# Editing a nanobody against a RelE/ParE family toxin

The target was a type II toxin-antitoxin system RelE/ParE family toxin from Actinomycetes, possibly a single domain of it.

Target sequence: MSDQSYRIEVSGSAMRALSRLPEKMADAVLRFLDGPLTENPMRVTKPLGAELDSMRSGYVGIAYRVLVRIDEDKRVVQVMRIAHRADAYRPF

Starting nanobody: EVQLVESGGGLVQAGGFLRLSCELRGSTLSGVAMAWFRQAPGKEREFVAGMISANLVFEFVKGRFTISRDNAKSTVYLQMSSLKPEDTAIYFCARSSTGRINRWGLGFAYWGRGTQVTVSS

This is the structural model for those sequences.
Amino acid sequence: MSDQSYRIEVSGSAMRALSRLPEKMADAVLRFLDGPLTENPMRVTKPLGAELDSMRSGYVGIAYRVLVRIDEDKRVVQVMRIAHRADAYRPF
Amino acid sequence: EVQLVESGGGLVQAGGFLRLSCELRGSTLSGVAMAWFRQAPGKEREFVAGMISANLVFEFVKGRFTISRDNAKSTVYLQMSSLKPEDTAIYFCARSSTGRINRWGLGFAYWGRGTQVTVSS
Repeated sequence: MSDQSYRIEVSGSAMRALSRLPEKMADAVLRFLDGPLTENPMRVTKPLGAELDSMRSGYVGIAYRVLVRIDEDKRVVQVMRIAHRADAYRPF
Repeated sequence: EVQLVESGGGLVQAGGFLRLSCELRGSTLSGVAMAWFRQAPGKEREFVAGMISANLVFEFVKGRFTISRDNAKSTVYLQMSSLKPEDTAIYFCARSSTGRINRWGLGFAYWGRGTQVTVSS
């Protein structure tokens, strides 16, 4: 059970953001989503506070962030935002 | 030759459910992205759901449509629930043009003929 991968569900808005990234960066995000994030989302993300306290942030390179919600019971990670760090933590 | 064969469409009442199937022939599911698109009359074809791997899923109709795969049968499914009249469309299965998709903007090169889903109120 603890070794089972998480299902990663990417929201429509996050998917559109991903489609606008340069190819190399989009590939790096996909590798993060399909590897470390599916294997151990709690280990590879950091909790957020304030208006974002239900969410966690994953890092893809220096410049990009992946904001997620993790459902431990269902073993599902919802990817809510993929954005440059300058814009990633704005309220929803 | 790569072929995609959709099935499972039909007429269903609102609130109902359907499961669409897409059999991939002439290729394995390994290393390719599979997706479902739909096109309603007078509208552009739009993305519904996709899978890059067994665990990485992209969904536009959150909470109602679930994509899954059976690698042994080379088949991808779209489980549709809580159907609404606005879900009425021709549903198409698609496969990526390469063994790996770097981004959705690279497109899908292989398409099925589609299966009609009609949801009555």

All structures and binding effects here are model predictions, and experiments might show something different. Residues are numbered sequentially along each chain, without an antibody numbering scheme.

The starting design laid CDR2 alongside a target strand, with backbone hydrogen bonds from Asn55 and Val57 to the target's Ile8 and from Val57 to its Val10. The binder's Ile52, Leu56 and Phe58 covered a largely hydrophobic patch spanning that strand and neighbouring helices, while Phe47, Phe60 and Trp104 gathered around the target's Met15. The binder's Ser53 hydrogen-bonded to the target's Asp34, and its Glu59 and Arg100 formed salt bridges with the target's Arg7 and Asp27, respectively.

1. Changing asparagine 55 to phenylalanine in CDR2 lowered predicted affinity relative to the starting design. The ring kept the backbone hydrogen bond to the target's Ile8 and added packing against its Ser5. The contacts do not explain the decline, although a small polar loop residue offers an aromatic ring little hydrophobic surface.

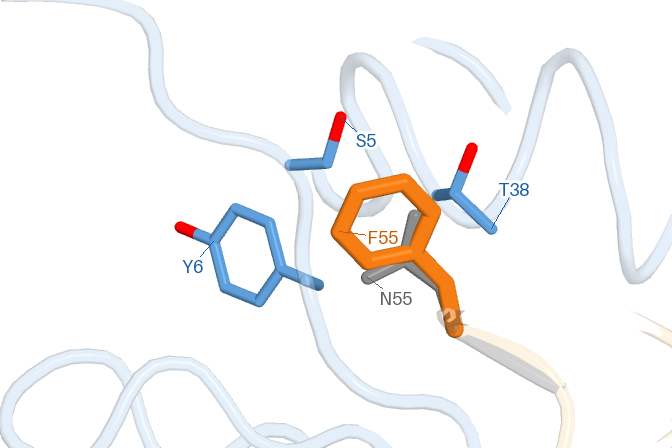
Asparagine 55 to phenylalanine near the target's Ser5, Tyr6 and Thr38, with the old side chain gray, the new one orange and target residues blue. These views use one predicted model apiece and draw its polar contacts as dashes; the description keeps to bonds found in a majority of the models.

2. Serine 30 to aspartate, in CDR1, seemed not to matter for predicted binding and was not kept. Neither side chain made steady contact with the target. The binder's Phe58 left the target's Leu30 and its Trp104 left Met15, apparently at little cost.

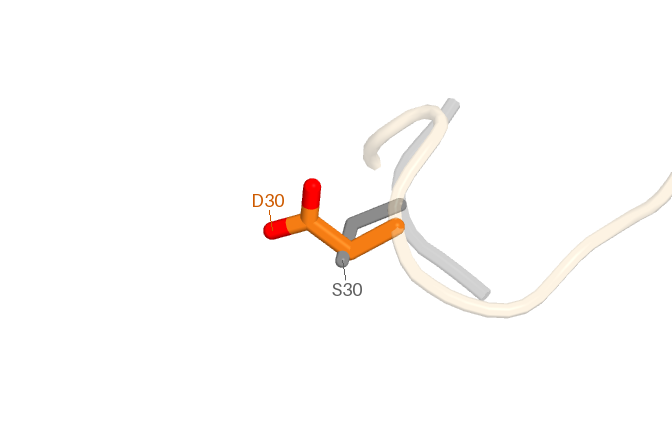
Serine 30 to aspartate, with no target residue close enough to draw.

3. With serine 53 changed to aspartate in CDR2, the binder was predicted to bind far more loosely. Serine had hydrogen-bonded to the target's Asp34, whereas the mutant could not be placed reliably on the target. Replacing a hydroxyl with a carboxylate probably set two negative charges against each other.

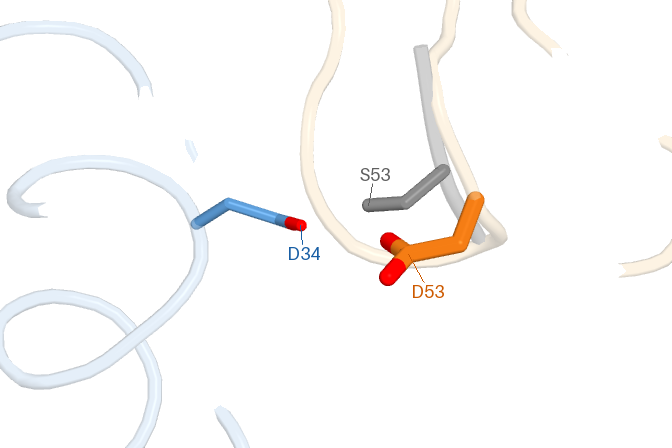
Serine 53 to aspartate beside the target's Asp34.

4. For the CDR2 mutant taking leucine 56 to isoleucine, computed affinity fell sharply. Both residues nestled against the target's Ile8, Leu33 and Asp34. The binder's Phe58 lost touch with the target's Leu30, but that had been harmless in mutant 2. Isoleucine branches closer to the backbone, so a subtle mismatch in shape may have been responsible.

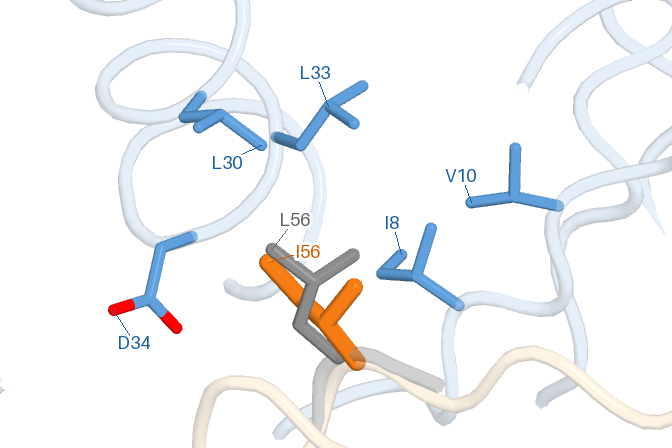
Leucine 56 to isoleucine among the target's Ile8, Val10, Leu30, Leu33 and Asp34.

5. Glycine 99 to arginine, in CDR3, appeared to help predicted binding, and this mutant became the best design so far. Glycine had made no lasting contact, while the long, positive arginine reached the target's Asp34 and formed a salt bridge, the likely source of the gain. The binder's Val57 also picked up packing against the target's Glu9, and the two contacts lost in mutant 2 disappeared again.

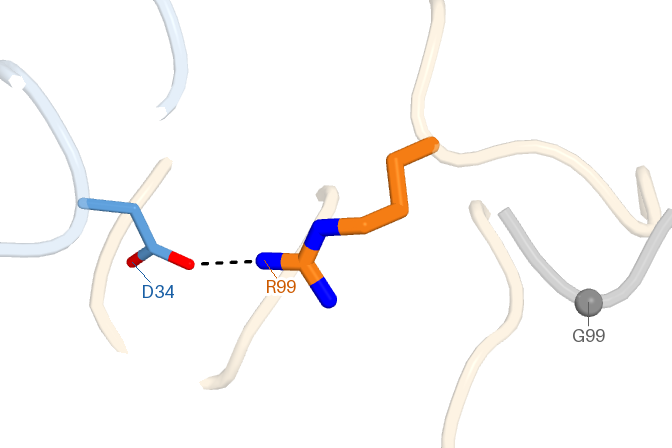
Glycine 99 to arginine near the target's Asp34, with the old binder laid onto the new pose.

6. Once leucine 56 became phenylalanine, the binder was expected to hold the target much more weakly than the best design so far. Leucine had fitted against the target's Ile8, Leu33 and Asp34, but the ring yielded no dependable pose. Together with the isoleucine result, this suggested that the site needed a particular shape as well as hydrophobicity.

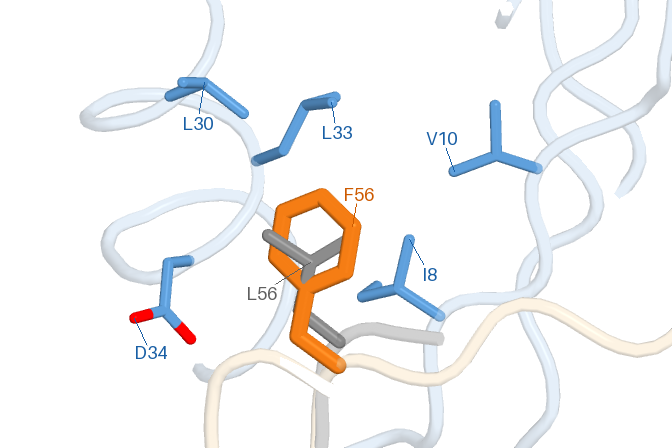
Leucine 56 to phenylalanine among the target's Ile8, Val10, Leu30, Leu33 and Asp34.

7. Changing isoleucine 101 to methionine in CDR3 raised predicted affinity, and the edit was carried forward alongside Arg99. Both side chains only grazed the target's Met15, so the contacts gave no clear reason. A flexible, unbranched chain may have settled more easily against that hydrophobic neighbour.

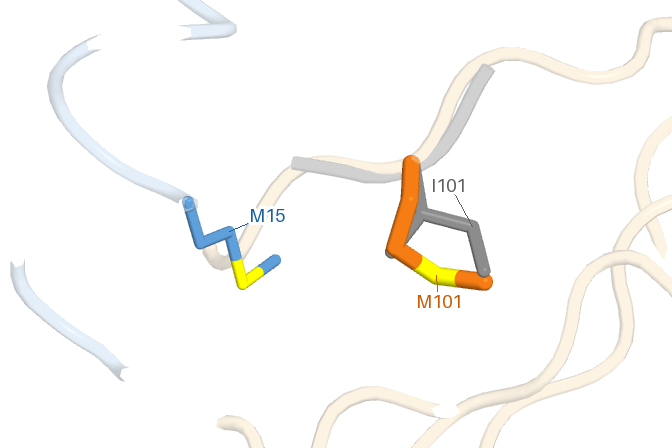
Isoleucine 101 to methionine beside the target's Met15.

8. Phenylalanine 108 to tryptophan, in CDR3, seemed to hurt modelled binding badly. Neither ring touched the target consistently, but the binder's Arg99 lost its salt bridge to Asp34 and its Val57 left Glu9, while its Trp104 gained contact with the target's Met15 and Leu18. The larger ring may have rearranged the loop from behind the interface.

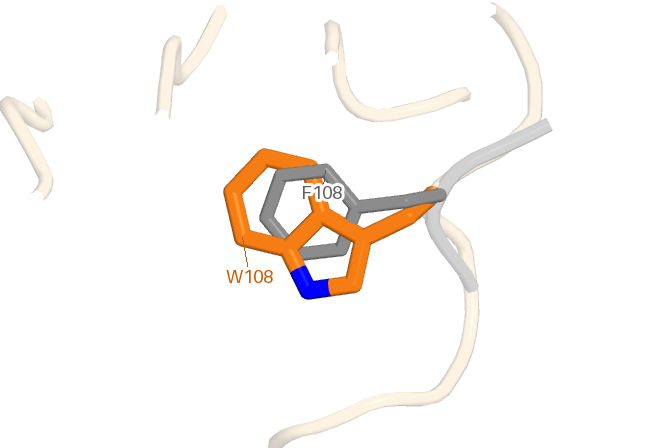
Phenylalanine 108 to tryptophan, with no target residue within drawing range.

9. With asparagine 102 changed to tyrosine in CDR3, the binder was predicted to bind more loosely. Asparagine had merely brushed the target's Met15, whereas tyrosine lay against Met15, Leu18, Ser19, Ala26 and Leu30. The binder's Glu59 also gained a backbone hydrogen bond to the target's Val10. A richer interface thus gave a poorer prediction, for reasons the contacts did not reveal.

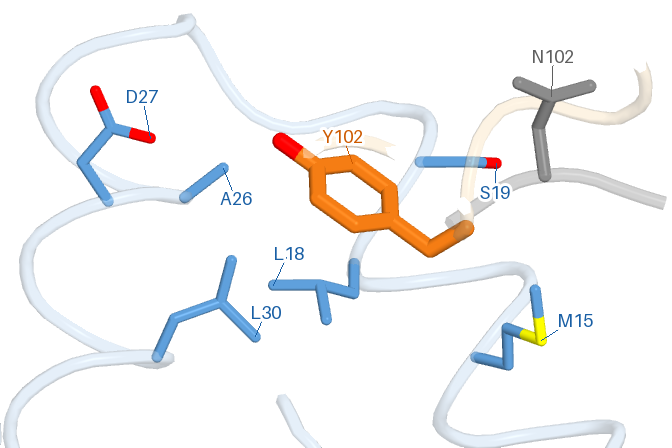
Asparagine 102 to tyrosine among the target's Met15, Leu18, Ser19, Ala26, Asp27 and Leu30.

10. For arginine 100 to isoleucine, in CDR3, computed affinity dropped steeply. In the best design so far, this arginine no longer showed its original salt bridge but skimmed the target's Leu18, Ser19, Glu23, Ala26, Asp27 and Leu30. Isoleucine kept only a faint contact with Leu30. Long reach and positive charge near two acidic residues probably mattered even without a firm pairing.

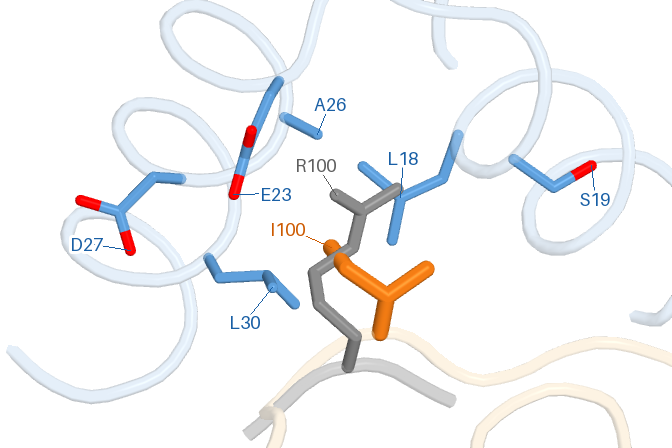
Arginine 100 to isoleucine near the target's Leu18, Ser19, Glu23, Ala26, Asp27 and Leu30.

11. Asparagine 102 to serine appeared to harm predicted binding. A glancing contact with the target's Met15 gave way to one with its Glu23, and the binder's Trp104 returned to Met15. Since both a larger and a smaller residue had fared worse, asparagine may have supported the loop's shape, though the contacts could not establish that.

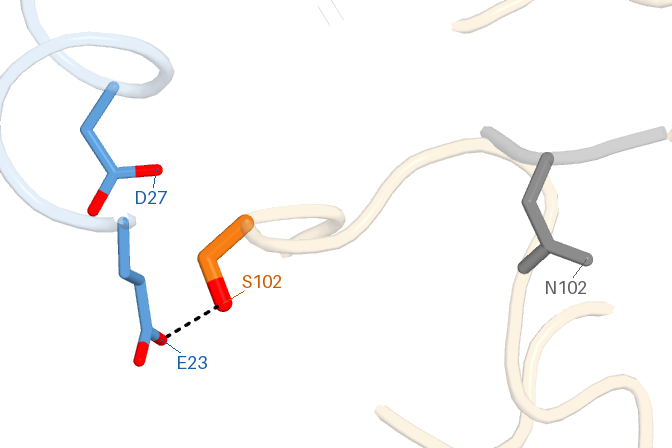
Asparagine 102 to serine near the target's Glu23 and Asp27, with the old binder laid onto the new pose.

12. Once methionine 101 became phenylalanine, the binder was expected to bind less tightly. The ring pressed against the target's Met15, which methionine had only grazed, yet closer contact did not help. Methionine had now outperformed both a branched and an aromatic residue, consistent with a preference for flexibility.

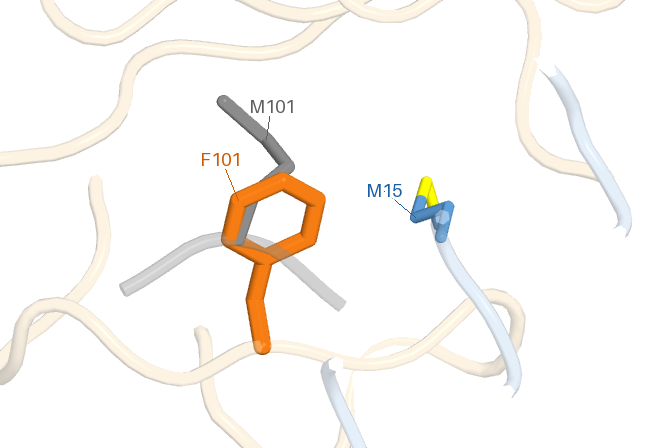
Methionine 101 to phenylalanine beside the target's Met15.

13. Changing arginine 99 to tyrosine greatly reduced predicted affinity. The salt bridge to the target's Asp34 vanished and tyrosine found no stable partner, although the binder's Trp104 regained the target's Met15. With glycine and tyrosine both inferior, arginine's advantage seemed to come from charge and reach more than bulk.

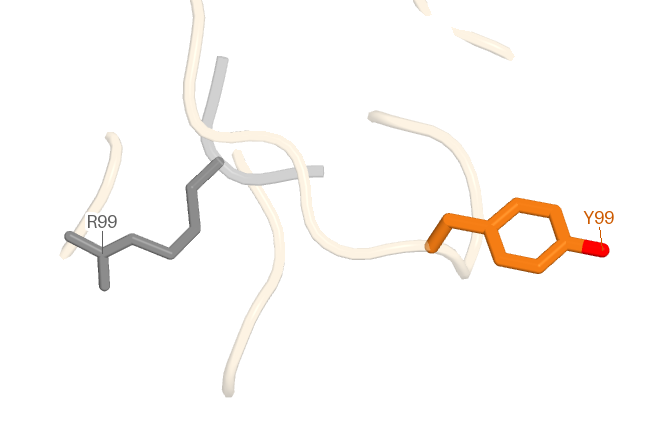
Arginine 99 to tyrosine, with the old binder laid onto the new pose and no target residue close enough to draw.

14. Phenylalanine 58 to isoleucine, in CDR2, seemed to damage modelled binding severely. Isoleucine retained the target's Val10 and Met15 but lost Leu18, and the nanobody shifted. Its Ile52 left the target's Leu30, and its Val57 lost both Glu9 and the backbone hydrogen bond to Val10. New packing of the binder's Asn55 on Thr38 and its Trp104 on Met15 and Leu18 did not compensate. The ring had probably anchored the strand pairing.

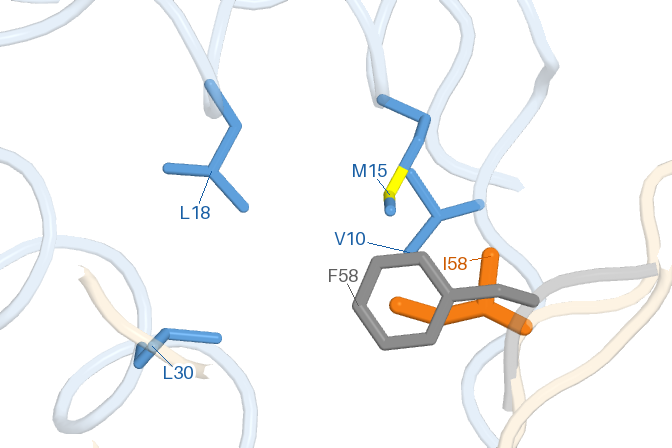
Phenylalanine 58 to isoleucine among the target's Val10, Met15, Leu18 and Leu30.

15. With leucine 56 changed to lysine, the binder was predicted to bind far more weakly. Leucine's packing against the target's Ile8, Leu33 and Asp34 gave way to an uncertain pose. Even with an aspartate nearby, a charged chain was probably a poor substitute at a site that had already appeared to demand leucine's hydrophobic shape.

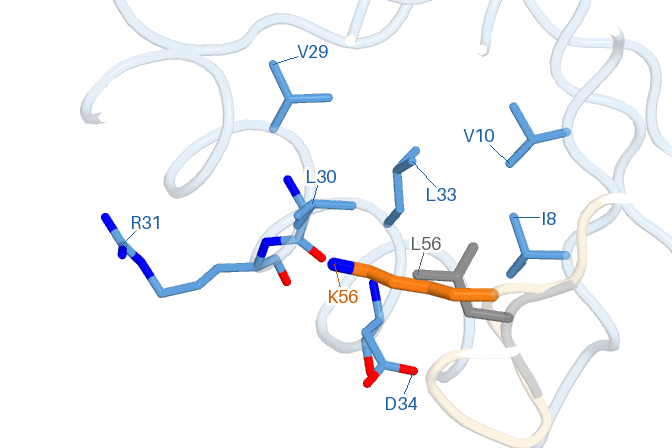
Leucine 56 to lysine near the target's Ile8, Val10, Leu30, Leu33 and Asp34, with the mutant laid onto the earlier design's pose.

16. For arginine 103 to glutamate, in CDR3, predicted affinity rose, and the edit was kept. In the best design so far, this arginine had sat close to the target's Arg16, like charge against like. Glutamate packed against Arg16 and formed a salt bridge with it, plausibly turning repulsion into attraction.

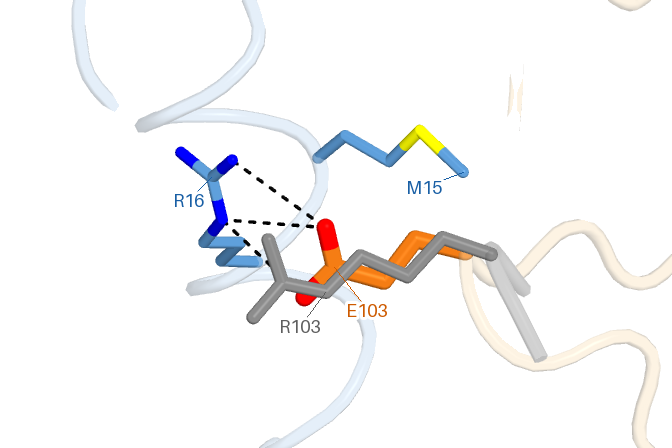
Arginine 103 to glutamate near the target's Met15 and Arg16.

The best design overall combined three CDR3 edits: glycine 99 to arginine, isoleucine 101 to methionine and arginine 103 to glutamate. It was predicted to bind far better than the start, with a confidently modelled interface.

Final nanobody: EVQLVESGGGLVQAGGFLRLSCELRGSTLSGVAMAWFRQAPGKEREFVAGMISANLVFEFVKGRFTISRDNAKSTVYLQMSSLKPEDTAIYFCARSSTRRMNEWGLGFAYWGRGTQVTVSS

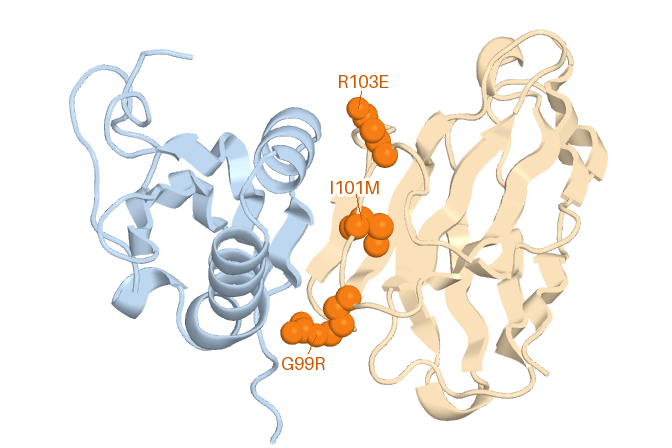
The whole final complex, with the target pale blue, the binder pale orange and side chains that differ from the start as orange spheres.

The predictions favored a CDR2 paired through its backbone with the target's Ile8 and Val10. That core preferred the binder's Leu56 against Ile8 and Leu33, the aromatic Phe58 over Val10, Met15 and Leu18, and the small, neutral hydrogen-bonding Ser53 beside Asp34.

In CDR3, they favored matching the target's local charge: glutamate at binder position 103 opposite Arg16, and arginines at 99 and 100 toward the acidic residues, although neither arginine showed a salt bridge in the final model. Flexible methionine suited position 101, where it ended up packed against the target's Met15, and asparagine remained the best choice tried at 102.

The changes to avoid, by these predictions, were a negative charge beside the target's Asp34, reshaping the binder's Leu56 or Phe58, and bulkier rings at binder positions 55, 101, 102 or 108, even where they added contacts.